Shaping a minibinder for a Dabb family protein

The target is a Dabb family protein from Microbacteriaceae, possibly a single domain of it. The binder is a helical miniprotein of 87 residues.

Target sequence: MIRHVVIWELLATEGPEKAAAKITITEALESLVPKIFQIRALSVNPDVGVEGNWDISLTADFDSIDDLLAYKRHPEHVIVGGVIRSLTIRRAAIDFEV

Starting binder: GLSEEQKERLREILESLAPIIRRLVKLGESGIKIILRIFAHIAGFLTKDEAAEFYDIAKEFFKEKGIELSDKDMEEIREAMEKSSKQ

This is the structural model for those sequences.
């Protein structure tokens, strides 16, 4: 099983706009679960607010690297990727066996 | 202008985003700012004329889905899309 972990820094820095961006990214990513059968598990977790930390994370599980790649190419994922890019400055990712 | 294939793709994007847009409208000013960023991002891949055409498609789509945005908010969306579009 492959675990895909992604973290983002948001464009919005404070207040209600940052909260709205977190809601948007969370709901967009969660909406993929019923649409992309390769997803075995998916969790989106905002940071608790420790200064200097990234803002929001994704943890998702796939049976194989091939399933992870199918997920990344999926048309619905492409749409969600665009939404996330419109709201974020930076992205980092790591994929590992579990 | 947009081809029929491009129009169909943009309508698919709007369909996928509709639940999120509806939620964002309910958040008020902060939600409108997020909507502006999303539409500006999409318009960044379009020429000025194509972005204007997509704006009209989005406006009609919002009416069809009962997504109510004020005239002021709609004008802000139009302006953001125009500014972000290719020259």

The site is mostly helical, spanning target residues P16 to A28 and P75 to L87, plus L11 in a loop. Every structure and outcome here comes from computation, not experiment. Each variant makes swaps in the parent, the best binder so far, and is compared with it.

What happens with L24→Y/H41→Y? L24, in the binder's first helix, grazes target A20 and T24, while H41, in the second, rests against target G82 and S86.

Prediction: The pair is computed to be unfavorable. Both tyrosines hydrogen-bond to the target's backbone, but the binder shifts, and its S16 and L17 lose hold of target I79. The new bonds may not repay that displacement.

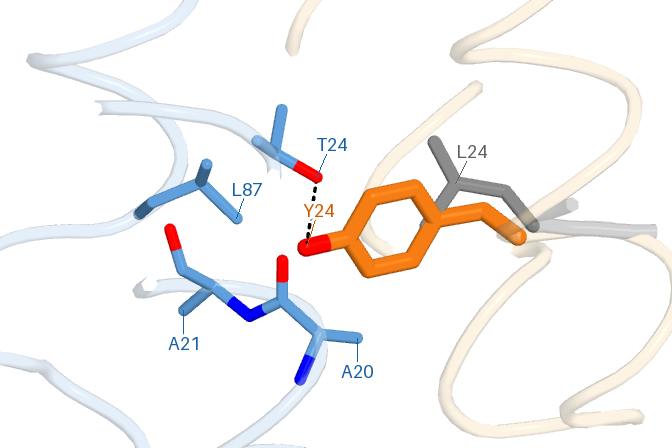
L24→Y beside target A20, A21, T24 and L87, with the old side chain gray, the new one orange and the target blue. Here and below, any dashes link polar atoms that lie close in one sampled model; only those that persist from model to model count as bonds in the text.

What about H41→Y in different company, as E12→F/S16→V/H41→Y? In the first helix, E12 skims target I79, and S16 touches it while hydrogen-bonding to target E76.

Prediction: The modelled interface improves, and this variant becomes the parent. F12 covers target P75 and I79, V16 meets target E76 and I79, and Y41 adds a hydrogen bond to target R85. Burying the nonpolar patch around I79 plausibly helps, though no swap can claim the credit alone.

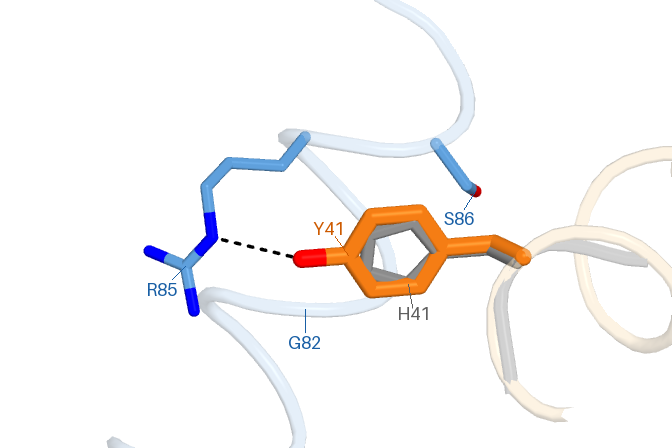
H41→Y with target G82, R85 and S86.

How does V16→W/S30→Y/I34→R fare? V16 lies against target E76 and I79. In the second helix, S30 touches target P16, and I34 nestles among target A20, A21, T24 and L87.

Prediction: A far weaker binder is expected, with no reliable placement on the target. All three side chains grow, and arginine brings charge to a largely nonpolar spot, so crowding or buried charge could be responsible.

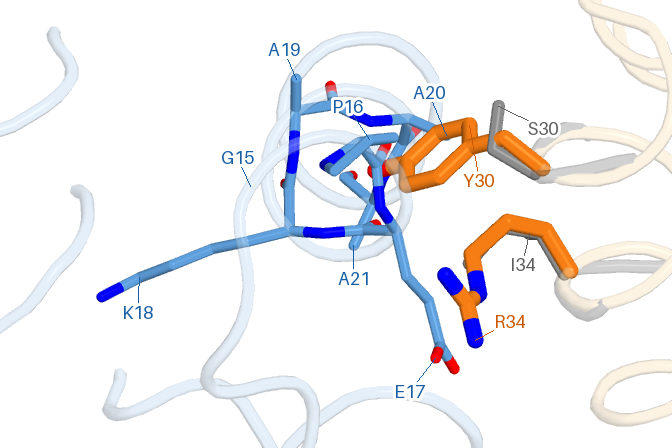
I34→R and S30→Y near target residues G15 through A21.

Does K33→R/I57→M/D73→Q change anything? K33 leans on target E17, whereas I57 and D73, in the third and fourth helices, make no lasting contact.

Prediction: The computed result is about level, so the parent stays. R33 touches target E17 as lysine did, keeping a positive charge beside an acid, and the other two remain off the interface.

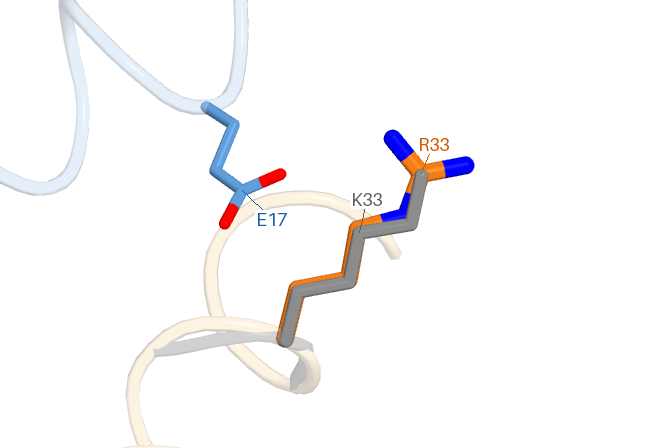
K33→R next to target E17.

Where does I34→L/Y41→H lead? I34 sits in its patch between target A20 and L87, and Y41 lies along target G82, R85 and S86.

Prediction: The modelled interface deteriorates. L34 trades target T24 for E17, and H41 loses target R85, hydrogen bond included. Either leucine's different branching or histidine's shorter reach might account for it.

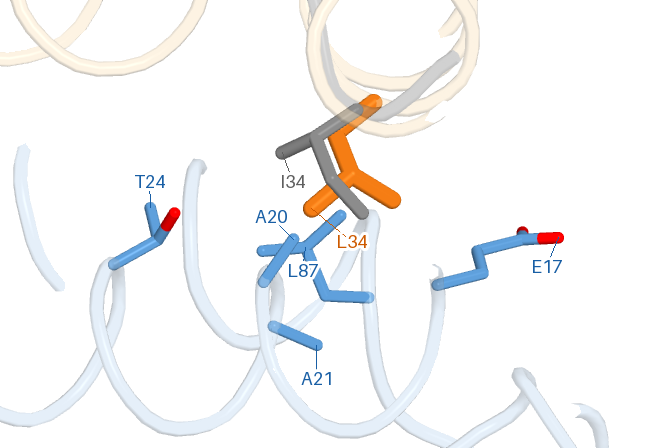
I34→L among target E17, A20, A21, T24 and L87.

What do rings do in K33→H/I34→F? K33 borders target E17, and I34 faces the target's A20 and A21, along with T24 and L87.

Prediction: They are computed to be highly unfavorable, leaving no trustworthy pose. Phenylalanine may be too bulky where the helices approach closely, although histidine also gives up most of lysine's charge.

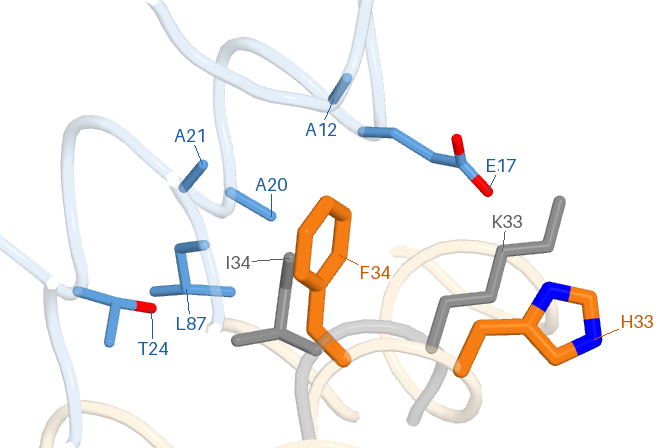
I34→F and K33→H with target A12, E17, A20, A21, T24 and L87.

How about I13→L/L24→T/L27→I, all in the first helix? I13 presses on target I79, L24 brushes target A20 and T24, and L27 touches target A20.

Prediction: Expected binding hardly moves, and the parent is retained. The binder's T24 hydrogen-bonds to the target's T24, and I27 meets target A20 and I23. Meanwhile L13 loosens on target I79 and binder R23 leaves target I23, so small gains and losses may cancel.

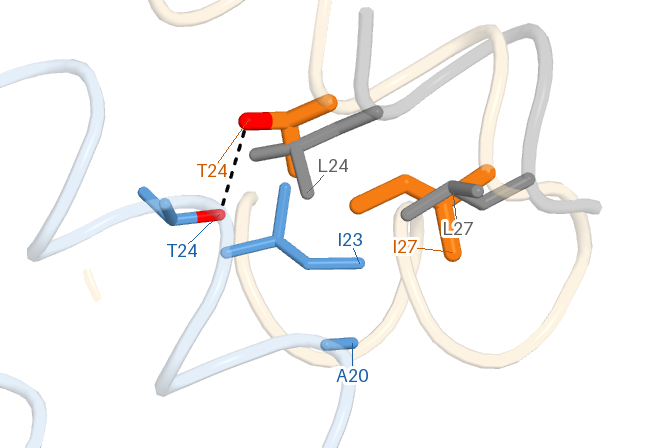
L27→I and L24→T beside target A20, I23 and T24.

What follows from F12→Q/I38→A? F12 covers target P75 and I79, and I38, in the second helix, sits against target V83.

Prediction: This variant is expected to be a much weaker binder, and its position on the target is uncertain. Both swaps remove hydrophobic surface, which suggests that at least one of these contacts anchors the binder.

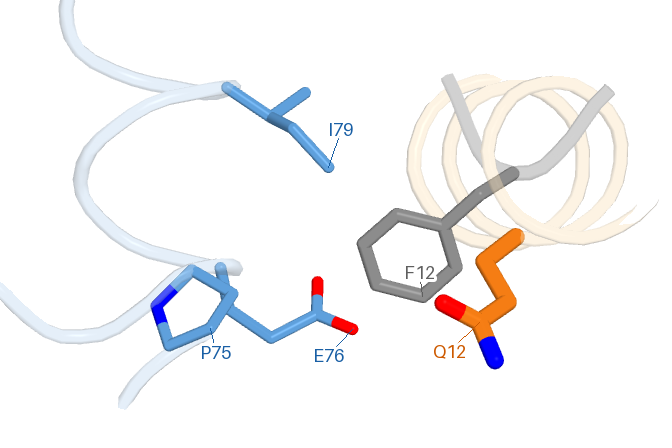
F12→Q near target P75, E76 and I79.

And I38→W/Y41→M? Again I38 is the partner of target V83, while Y41 spans target G82, R85 and S86.

Prediction: The modelled interface deteriorates sharply, with no dependable arrangement of the two chains. Tryptophan may overfill the space by target V83, and methionine lacks tyrosine's ring and hydroxyl.

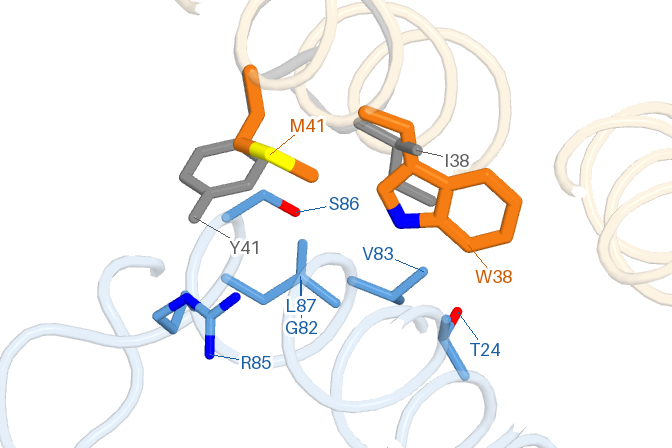
Y41→M and I38→W with target T24, G82, V83, R85, S86 and L87.

What is the effect of I13→K/R23→S? I13 contacts target I79, and R23, further along the first helix, touches target I23 and forms a salt bridge with target E27.

Prediction: The swaps are computed to be unfavorable. K13 still reaches target I79, but S23 offers target E27 only a hydrogen bond. The lost charge pair is a likely cost, as is a charge beside a nonpolar residue.

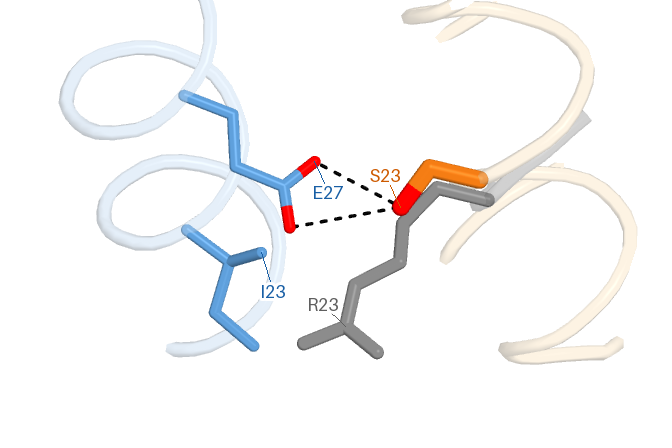
R23→S with target I23 and E27.

How does I20→V/Y41→F compare? I20, in the first helix, touches target A28, and Y41 hydrogen-bonds to target R85.

Prediction: A weaker binder is expected. V20 touches target T24 instead of A28, and F41 keeps tyrosine's neighbors without its hydrogen bond. This fits a useful role for the hydroxyl, but the shorter valine could also be the cause.

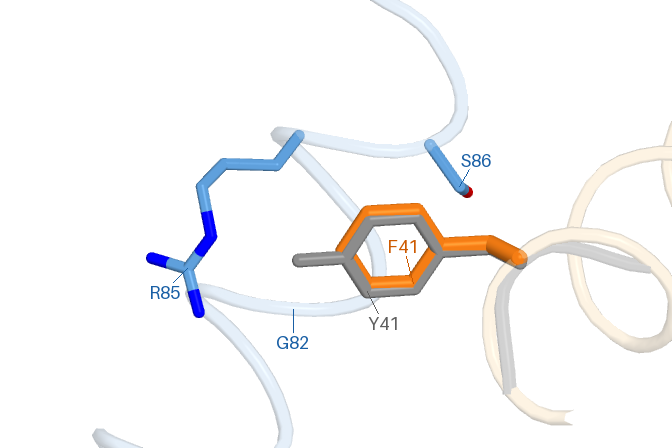
Y41→F against target G82, R85 and S86.

What comes of L17→I/E29→P? L17, in the first helix, only grazes target I79 and V83, and E29, early in the second, has no stable target contact.

Prediction: The pair is computed to be favorable and gives the new parent. I17 stays marginal and P29 stays off the target, though binder I20 regains a contact with target T24. The contacts explain little here; proline might steady the start of its helix.

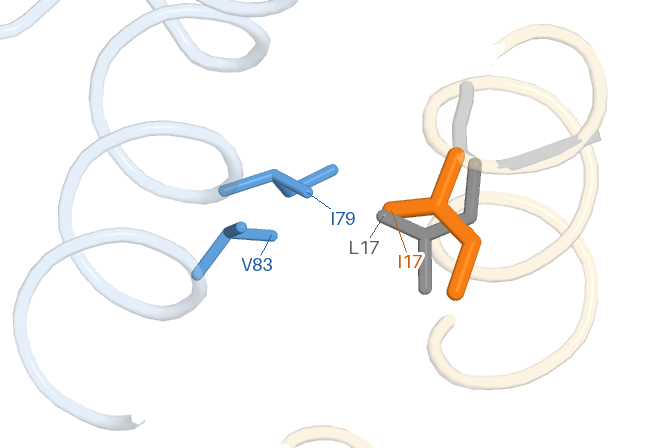
L17→I near target I79 and V83.

What does F12→R/I20→W do? F12 lies over target P75 and I79, and I20 now meets target T24, E27 and A28.

Prediction: The modelled interface deteriorates. R12 only skims target I79, and W20 reaches target V83 but gives up T24. Binder V16, R23 and I34 lose contacts too, as if tryptophan props the surfaces apart, though the missing phenylalanine may matter as much.

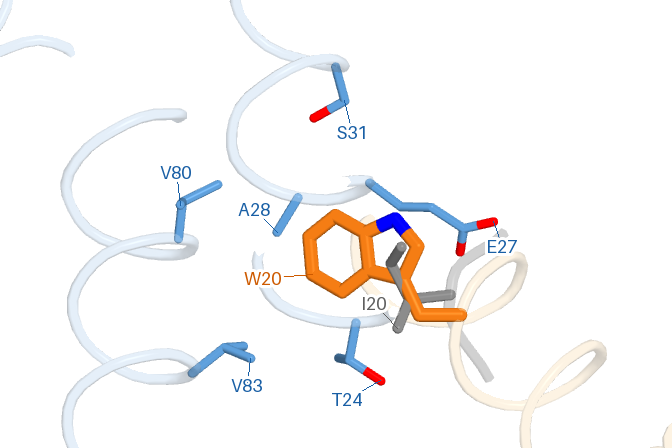
I20→W among target T24, E27, A28, S31, V80 and V83.

How does the site respond to I13→T/I20→L/K33→R? I13 touches target I79, I20 touches target T24, E27 and A28, and K33 touches target E17.

Prediction: Binding is expected to be much the same, and the parent stands. Each new side chain keeps its predecessor's partners, probably because sizes change little.

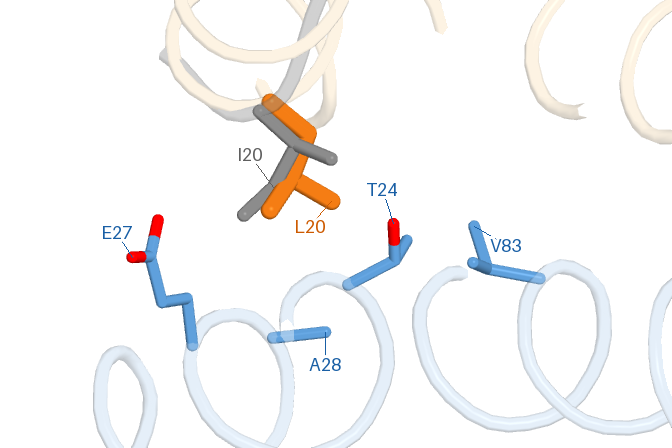
I20→L with target T24, E27, A28 and V83.

What about I34→V/I57→M? I34 contacts target A20, A21, T24 and L87, while I57 is off the interface.

Prediction: The modelled interface holds about steady, so the parent is kept. V34 loses target A21 but retains the rest, and M57 makes no lasting contact. Valine shares isoleucine's branching near the backbone, which may preserve the fit.

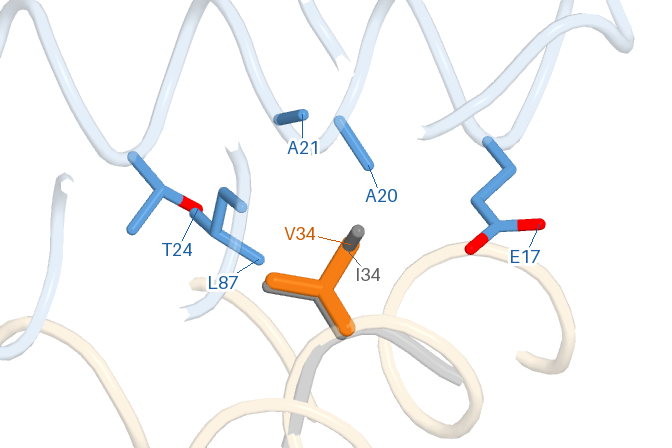
I34→V beside target E17, A20, A21, T24 and L87.

What happens with V16→S/I34→A? V16 rests on target E76 and I79, and I34 fills the space between target A20 and L87.

Prediction: The pair is computed to be strongly unfavorable. S16 hydrogen-bonds to target E76, but A34 keeps only a faint touch on target L87. The salt bridge to target E17 passes from binder R37 to K33. Since the starting binder also has S16, the emptied space at 34 is the likelier cause.

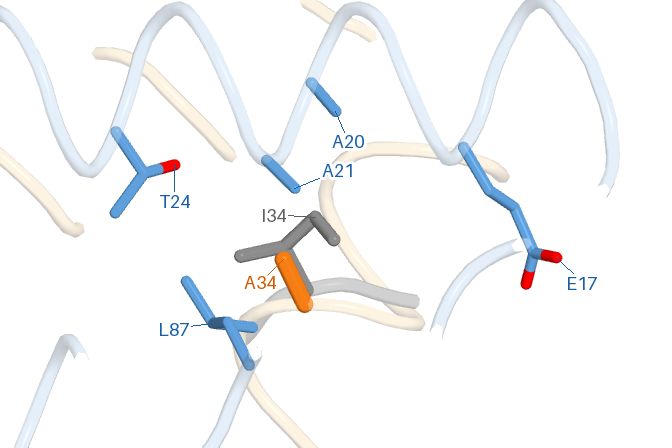
I34→A with target E17, A20, A21, T24 and L87.

The best design overall carries E12→F/S16→V/L17→I/E29→P/H41→Y. It is expected to be a stronger binder than the start, with a confidently modelled interface.

Final binder: GLSEEQKERLRFILEVIAPIIRRLVKLGPSGIKIILRIFAYIAGFLTKDEAAEFYDIAKEFFKEKGIELSDKDMEEIREAMEKSSKQ

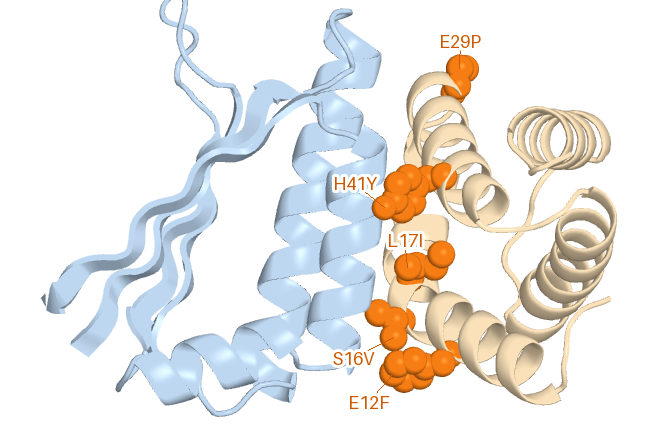
The whole final complex, target pale blue and binder pale orange, with side chains that differ from the start as orange spheres.

So what does this target want? The predictions favor two helices presenting well-fitted nonpolar side chains: binder F12, I13 and V16 around target I79, isoleucine or leucine at 20 by target A28, isoleucine or valine at 34 between target A20 and L87, and I38 against target V83. Around these, they favor binder R23 paired with target E27, R37 and a positive residue at 33 near target E17, and Y41 hydrogen-bonded to target R85.

Because the swaps come in groups, the warnings are inferences. The predictions argue against large aromatics at binder positions 16, 20, 24, 34 and 38, alanine at 34 or 38, and polar or charged residues at 12 or 34. Extra hydrogen bonds appear to be a poor trade when nonpolar contacts are lost.